# Antibody Fv substitutions against a Dietzia TetR family transcriptional regulator

Target, a TetR family transcriptional regulator from Dietzia (possibly one domain of it): MAILGLLVDDLLSEPLTTAGRLDRLFADVAATAAAAPVYFASLTGELERELAVPAVSAARTEQLTSTLVRLLTPGVAAGEVREDLPLRFLAQMVGSTYISVIRYWRESPDYDITLNSARASHFLTGALAPGTG

Starting Fv, with the heavy (HC) and light (LC) chains each numbered sequentially: VH: DVQLQESGPSLVKPSQTLSLTCSVTGDSITNNLWSWIRKFPGNRLEYMGYVLRDGSALYNPSLKSRISITRDTSKNQYYLDLNSVTTEDTATYYCANKAGDYWGQGTLVTVSA VL: DIVLTQSPATLSVTPGNSVSLSCRASQSVDIVLHWYQQKSHESPRLLIKFADQLESGIPSRFSGSGSGTDFTLSINSVETEDFGMYFCQQLDILPKTFGGGTKLEIK

Co-folded model of the target and the binder:
């Protein structure tokens, strides 16, 4: 979680679109998995086991959601993010997708994390886009 | 260098349509999202709605079907039409971008018989 | 609709002193709250975005804090050009709404 906060801080310092920040967020997953697959699988597997403890789960979920709310704020200002749903809910959907990509990669030797991270970013970009109303 | 300027009538009779124009200079209107806000006597601000990048609009539900916000990219202008006005629509009307960092100077519109 | 309640309605201060203005939301808006200043006969000026992000060109004596339902705008060492109206705006839950304002005036 602290590493994610630092990545988000870096992304917020750059002149990116919402799609660009999501692309970078998910590309980091794929890069980390490629560079250190055994370590990354062990670390994220241990973090997921901690989520079985209700108090730990609540605290980690709150930390993740708050970090991703911050990630989305420039896109809200620029009109890139839909306004018919609360920003916190949108951040929760980004977070759930982020965790799910990592979990599917850990659980399946045939999971193409590079391809599916790019797909996840594309899917979320479409889901976050403003509608016609 | 982006500048917004409201124009239109300062007096409108009840039951008529209030029509205002916002002229944008210093950038293409397609490069931002544009809104209308009004300030009533007594300092109450109301967000009226905005036009999306594809030219469609989102409106404050309190204005229901009597509001229309449109744009003309060839003139670099966007518009407010508010139908069936009453004296309660008397306010200073502002155009602004959605982010809120560019505002017009505001135009007072009085609705009176 | 989310009601934003600003307090106090009027705040009198001697230049050089510091002040805090309150904005309370009727339900959580997370950090999706802006602060505006409006002086007499001028358009609103954006000061703070998303609770605590200072807008470019705004003096650093302005700062914001809070999340959820309770928000504060702070002005450290008030200057004579700071007198006027201050409004909060939430933009998380449609329709977007404004607070009733706080008038900052010279004591």
């Amino acid at each position: 979680m602290a590493i994610l906060g630092l990545l988000v801080d870096d992304l917020l310092s750059e002149p990116l679109t919402t799609a660009g920040r999501l692309d970078r967020l998910f590309a980091d997953v794929a890069a980390t998995a490629a560079a250190a697959p055994v370590y990354f699988a062990s670390l994220t597997g241990e973090l997921e086991r901690e989520l079985a403890v209700p108090a730990v789960s609540a605290a980690r979920t709150e930390q993740l959601t708050s970090t991703l709310v911050r990630l989305l704020t420039p896109g809200v200002a620029a009109g890139e993010v839909r306004e018919d749903l609360p920003l916190r809910f949108l951040a929760q959907m980004v977070g759930s997708t982020y965790i799910s990509v990592i979990r599917y990669w850990r659980e399946s030797p045939d999971y193409d994390i590079t391809l599916n991270s790019a797909r996840a970013s594309h899917f979320l970009t479409g889901a976050l886009a403003p509608g016609t109303g | 260098d982006v500048q917004l300027q409201e124009s239109g009538p300062s007096l409108v009779k009840p039951s008529q349509t209030l029509s205002l124009t916002c002229s944008v200079t210093g950038d293409s209107i397609t490069n931002n999202l544009w809104s209308w806000i009004r300030k009533f006597p007594g300092n109450r601000l109301e967000y009226m709605g905005y036009v999306l990048r594809d030219g469609s609009a989102l409106y404050n539900p309190s204005l229901k079907s009597r509001i229309s916000i449109t744009r003309d990219t060839s003139k670099n202008q966007y518009y407010l039409d508010l139908n069936s006005v009453t004296t309660e629509d008397t306010a200073t009307y502002y155009c602004a971008n959605k982010a809120g960092d560019y505002w017009g100077q505001g135009t007072l519109v009085t609705v009176s018989a | 609709d989310i009601v934003l309640t600003q307090s106090p309605a009027t705040l009198s201060v001697t230049p050089g002193n510091s002040v805090s203005l309150s904005c309370r939301a009727s339900q959580s808006v997370d950090i999706v709250l802006h602060w505006y200043q409006q002086k007499s006969h001028e358009s609103p000026r954006l000061l703070i975005k998303f609770a605590d992000q200072l807008e470019s060109g705004i003096p650093s004596r302005f700062s914001g804090s809070g999340s959820g339902t309770d928000f504060t705008l702070s002005i450290n060492s008030v200057e004579t050009e700071d007198f006027g109206m201050y409004f909060c705006q939430q933009l998380d839950i449609l329709p977007k709404t404004f607070g009733g304002g706080t008038k900052l005036e010279i004591k």

All structures and binding outcomes below were computed, not measured.

## HC CDR2 and the LC side of the interface

In round 1, the variant carrying HC R53K and HC L58K was predicted to perform better against the target than the starting sequence. R53 had grazed target A78, whereas K53 held no stable contact. L58 had made none, and K58 just reached target G131. These marginal contacts did little to explain the gain, but both substitutions entered the parent sequence.

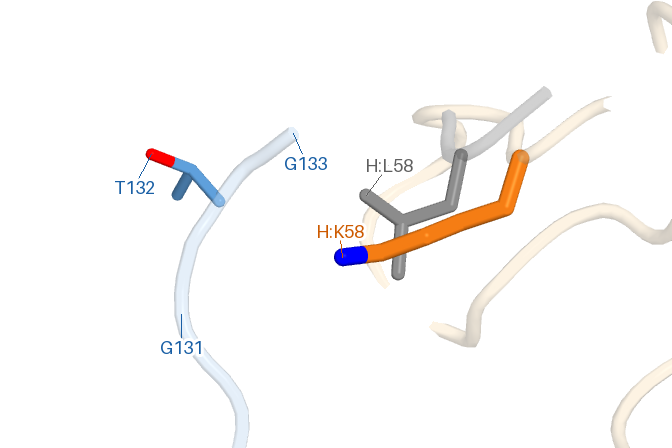
HC L58K near target G131, T132 and G133, with the old side chain in gray, the new one in orange and target residues in blue. The close-ups each come from a single predicted structure, whose polar contacts are dashed; the description keeps to bonds found in a majority of the models.

Following HC K58L and LC F50D in round 2, the complex showed severely impaired predicted binding, and no reliable pose emerged. In LC CDR2, F50 had lain against target helix residues T73, V76 and A77, a largely nonpolar patch ill suited to a small, charged aspartate. Since L58 merely restored the starting residue, F50D was the likelier cause, although it was not tested alone.

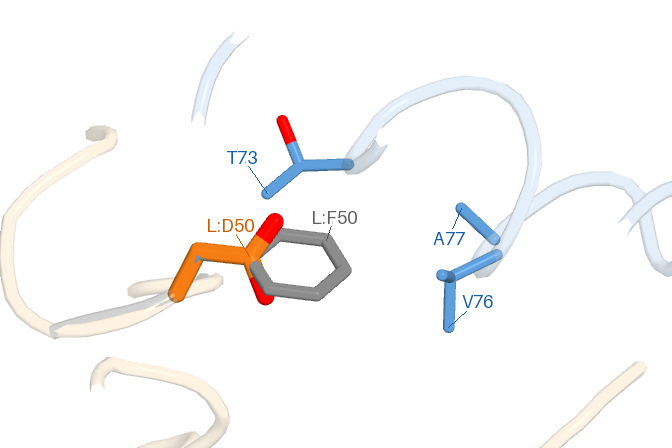
LC F50D overlaid on the parent pose, beside target T73, V76 and A77.

Round 3 combined HC K58M with LC V32L and gave a predicted binder looser than the parent sequence. M58 lost the light touch on target G131. In LC CDR1, L32 kept valine's contact with target L87 and extended to V76, which LC F50 no longer contacted. LC I93 gained packing on target L85 and P86. The larger leucine may have crowded F50, but the two substitutions could not be separated.

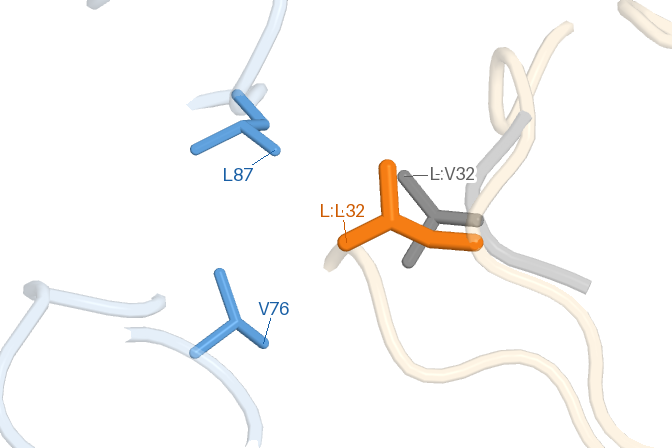
LC V32L beside target V76 and L87.

Predicted affinity after LC I31M in round 4 turned out far lower. I31 had packed against target helix residue V69, and with methionine the complex had no dependable pose. Both residues are hydrophobic, so the site may have needed the compact, branched shape of isoleucine.

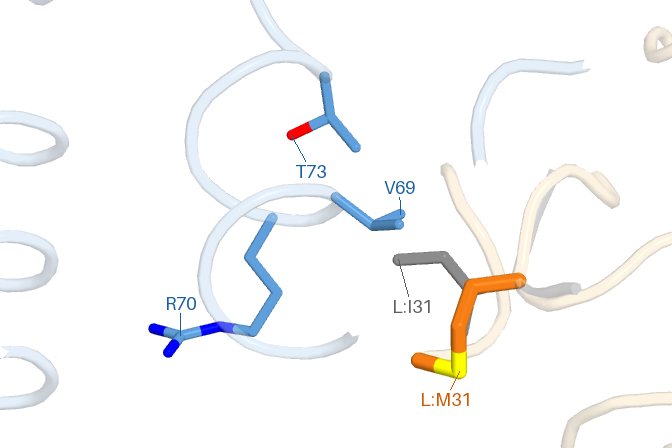
LC I31M overlaid on the parent pose, near target V69, R70 and T73.

## LC CDR3 and the target loop around E83

For LC K96S in round 5, the computed verdict was weaker binding. K96 had formed a salt bridge with target E83, whereas the short, neutral serine made no lasting contact. LC L94 also lost its packing on E83, and HC K98 its hydrogen bond to the target V76 backbone. New contacts from LC I93 to target L85 and P86 evidently did not compensate.

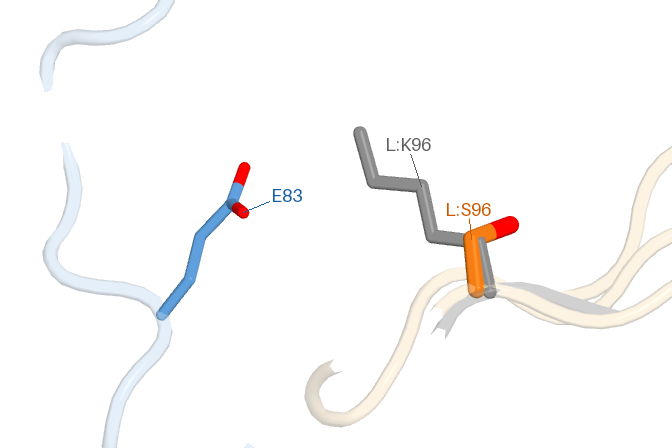
LC K96S beside target E83.

The LC K96Y variant of round 6 was predicted to perform far worse than the parent sequence and could not be placed confidently on the target. Like serine, tyrosine removed the charge that had paired with E83. Its bulky ring may also have fitted poorly, which would account for the greater loss.

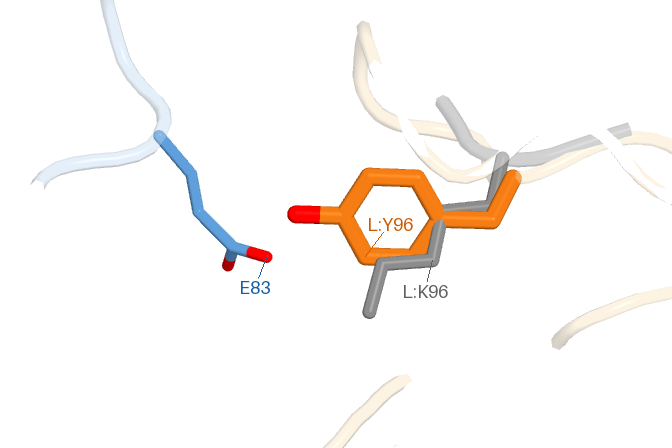
LC K96Y overlaid on the parent pose, beside target E83.

After LC D92N and LC K96S in round 7, modelled binding was greatly impaired, with no credible pose. D92 had packed on target P86 and hydrogen-bonded to the L87 backbone. K96S alone had been less damaging, which implicated D92N, at least once the K96 salt bridge was gone. Asparagine is similar in size but neutral, and may have been a weaker acceptor for the backbone NH.

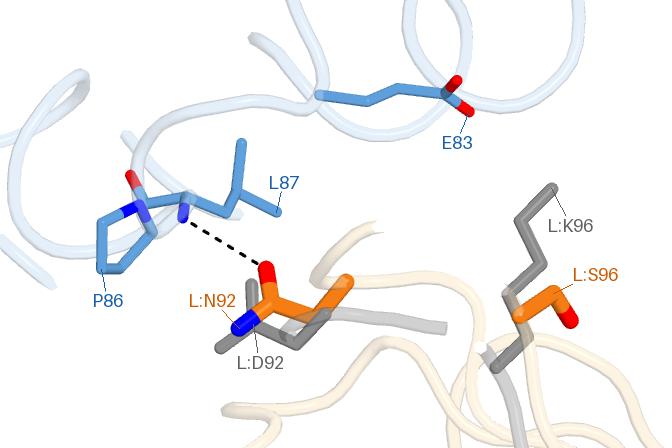
LC D92N and LC K96S beside target E83, P86 and L87.

## HC CDR1 and CDR2 near target A78, G79 and P130

Round 8 introduced HC L33A and HC K53Y, and the variant was predicted to bind more tightly than the parent sequence. Position 33 remained peripheral, brushing target A78 in place of G79. Where K53 had made no stable contact, Y53 packed on A78 and G79 and hydrogen-bonded to the A78 backbone. Such small residues leave room for a ring to lie close to the main chain.

Packing also appeared between HC L52 and target P130, HC K98 and target G79, and HC A99 and target A77. Neither substitution could be credited alone, and both were carried forward.

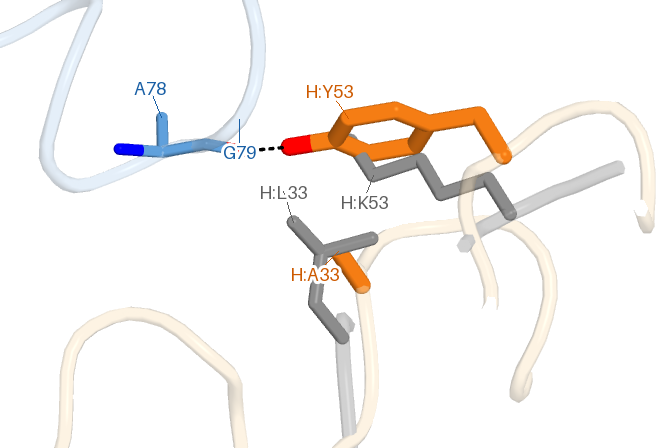
HC K53Y and HC L33A beside target A78 and G79.

Computed affinity following HC L52Y in round 9 was lower. Tyrosine kept leucine's contact with target P130 and added a hydrogen bond to the G79 backbone, while LC D30 gained packing on target V69. However, HC A99 lost its packing on target A77, suggesting that the larger ring had shifted the neighboring fit.

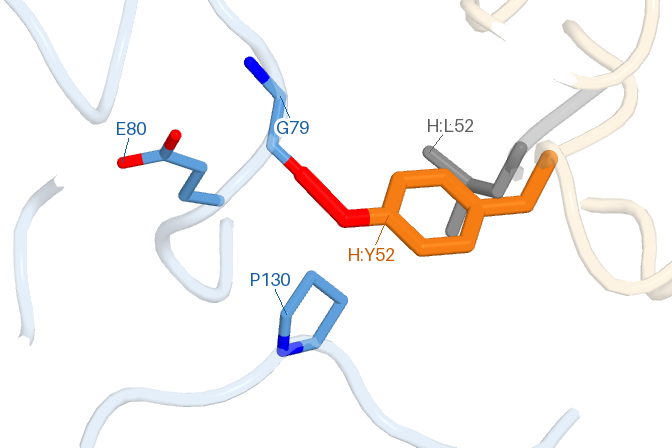
HC L52Y near target G79, E80 and P130.

In round 10, HC L52F with HC Y53P worsened predicted binding. F52 still packed on target P130, but P53 lost the tyrosine's contacts with A78 and G79, including the hydrogen bond. That loss, proline's constraint on the loop or the bulk at position 52 could each have contributed.

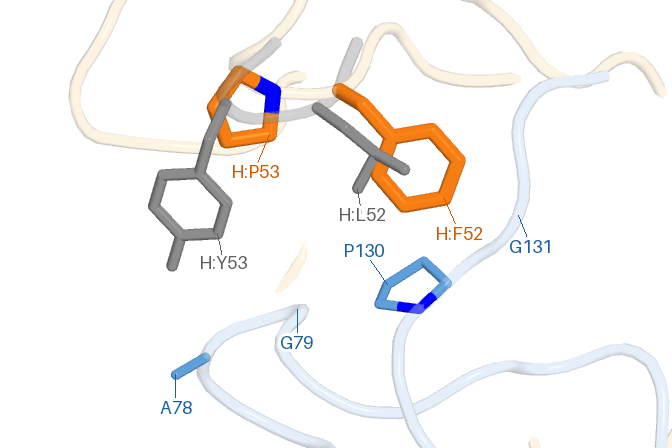
HC L52F and HC Y53P near target A78, G79, P130 and G131.

Against the target, the round 11 variant, HC L52V with HC K58N, was expected to perform worse than the parent sequence. Both side chains were shorter, and neither maintained its contact, with target P130 and G131 respectively. LC Q53 also lost a hydrogen bond to target T73. Insufficient reach was a plausible cause, although it could not be assigned to one position.

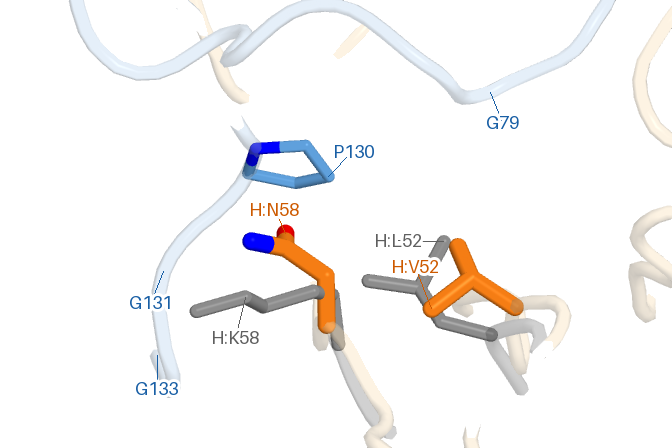
HC L52V and HC K58N near target G79, P130, G131 and G133.

## LC CDR3 and the target loop at D84 to P86

With LC I93L in round 12, the complex showed improved predicted binding. I93 had held no stable contact, whereas L93 packed on target D84, L85 and P86. Leucine branches farther from the backbone than isoleucine, which probably let it settle against this loop.

The adjacent LC L94 gained a main-chain hydrogen bond with target E83, HC L52 packed on target G79, and LC D30 on target V69. The hydrogen bond from LC Q53 to target T73 was lost, and so appeared dispensable. I93L joined the parent sequence.

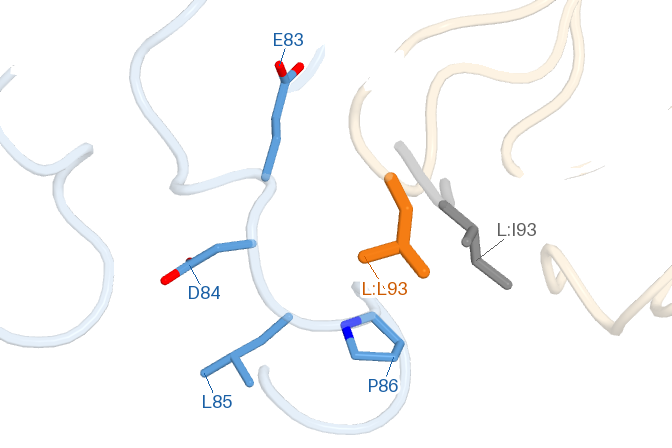
LC I93L beside target E83, D84, L85 and P86.

## Aromatic residues facing target T73 to G79

LC F50Y, in round 13, yielded a predicted binder much looser than the parent sequence. Tyrosine hydrogen-bonded to the backbone of target T73 and A77 and still packed on T73, but lost phenylalanine's packing on V76 and A77. The hydroxyl probably displaced the ring from this nonpolar patch, at a cost that the hydrogen bonds did not repay.

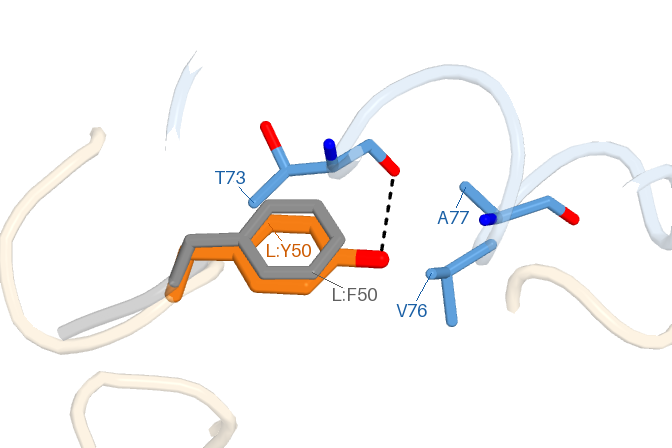
LC F50Y beside target T73, V76 and A77.

Predicted affinity after HC Y53F in round 14 was essentially unchanged, and the parent sequence was retained. Phenylalanine gave up the hydrogen bond to the target A78 backbone but packed on both A78 and G79. The ring therefore seemed to matter more than the hydroxyl.

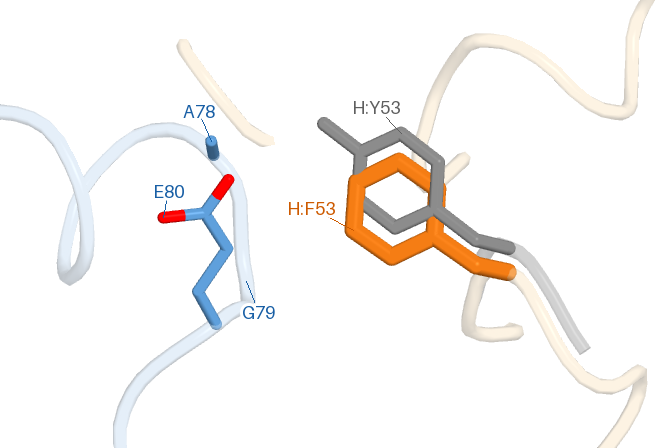
HC Y53F near target A78, G79 and E80.

## Contacts around target R88, E83 and A77

The computed verdict on LC D30I with LC L93F in round 15 was far weaker binding, and no trustworthy pose was obtained. D30 had packed on target V69 and formed a salt bridge with R88, which isoleucine could not supply. Phenylalanine may also have been too large for the site L93 had occupied on target D84 to P86. Either could have caused the loss.

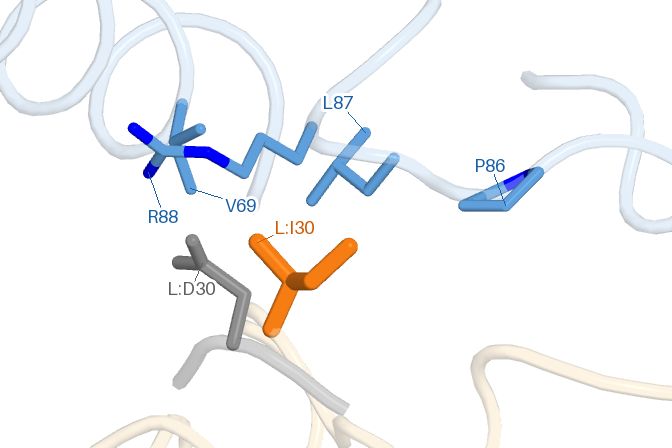
LC D30I overlaid on the parent pose, near target V69, P86, L87 and R88.

In round 16, the variant with HC Y50H and HC A99G was predicted to perform on par with the parent sequence and was not adopted. Y50 had hydrogen-bonded to target E83, which the shorter histidine only grazed. In HC CDR3, G99 lost alanine's packing on target A77 but kept the main-chain hydrogen bond, which needs no side chain. HC Y53 gained packing on target E80, so the lost contacts were either minor or offset.

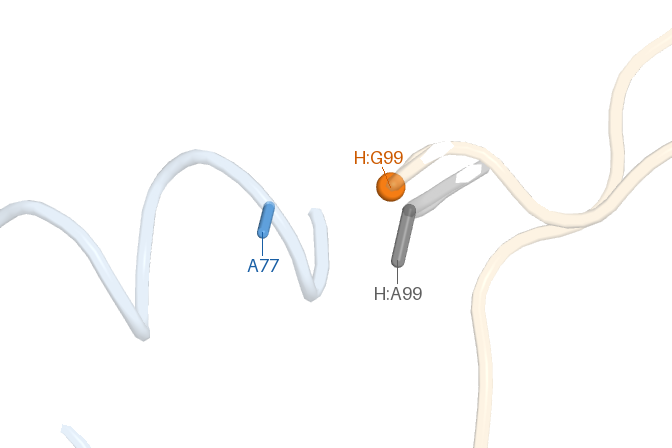
HC A99G beside target A77.

## The resulting interface and what it favored

The best design came from round 12 and differed from the start by HC L33A, R53Y and L58K and LC I93L. It was predicted to bind far better than the starting Fv, with a confidently modelled interface.

Best design: VH: DVQLQESGPSLVKPSQTLSLTCSVTGDSITNNAWSWIRKFPGNRLEYMGYVLYDGSAKYNPSLKSRISITRDTSKNQYYLDLNSVTTEDTATYYCANKAGDYWGQGTLVTVSA VL: DIVLTQSPATLSVTPGNSVSLSCRASQSVDIVLHWYQQKSHESPRLLIKFADQLESGIPSRFSGSGSGTDFTLSINSVETEDFGMYFCQQLDLLPKTFGGGTKLEIK

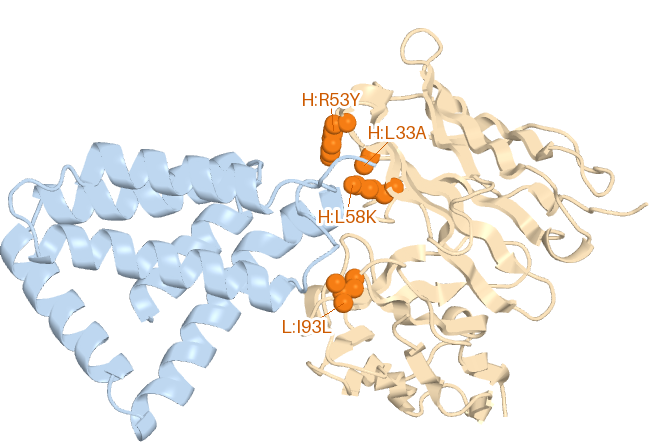
The whole final complex, with the target in pale blue, the binder in pale orange and side chains that differ from the start as orange spheres.

Along the target helix, the predictions favored closely fitted nonpolar side chains: phenylalanine at LC 50 against T73, V76 and A77, and isoleucine at LC 31 against V69. Toward the following loop, they favored tyrosine or phenylalanine at HC 53 over A78, and leucine at HC 52 against G79 and P130. Leucine at LC 93 suited target D84 to P86, and LC V32 covered target L87.

The predictions also favored complementary charges, most clearly lysine at LC 96 opposite target E83. HC K98, never varied, shared that salt-bridge partner and bonded to the target V76 backbone. Aspartates at LC 30 and LC 92 met target R88 and the L87 backbone, and HC K58 hydrogen-bonded to the target G131 backbone, although these three were changed only alongside other residues.

The changes to avoid, by these predictions, were removing the charge at LC 96, adding polarity at LC 50, putting methionine at LC 31 and moving away from leucine's size at HC 52. At both LC 50 and HC 52, a new hydrogen bond did not make up for lost packing.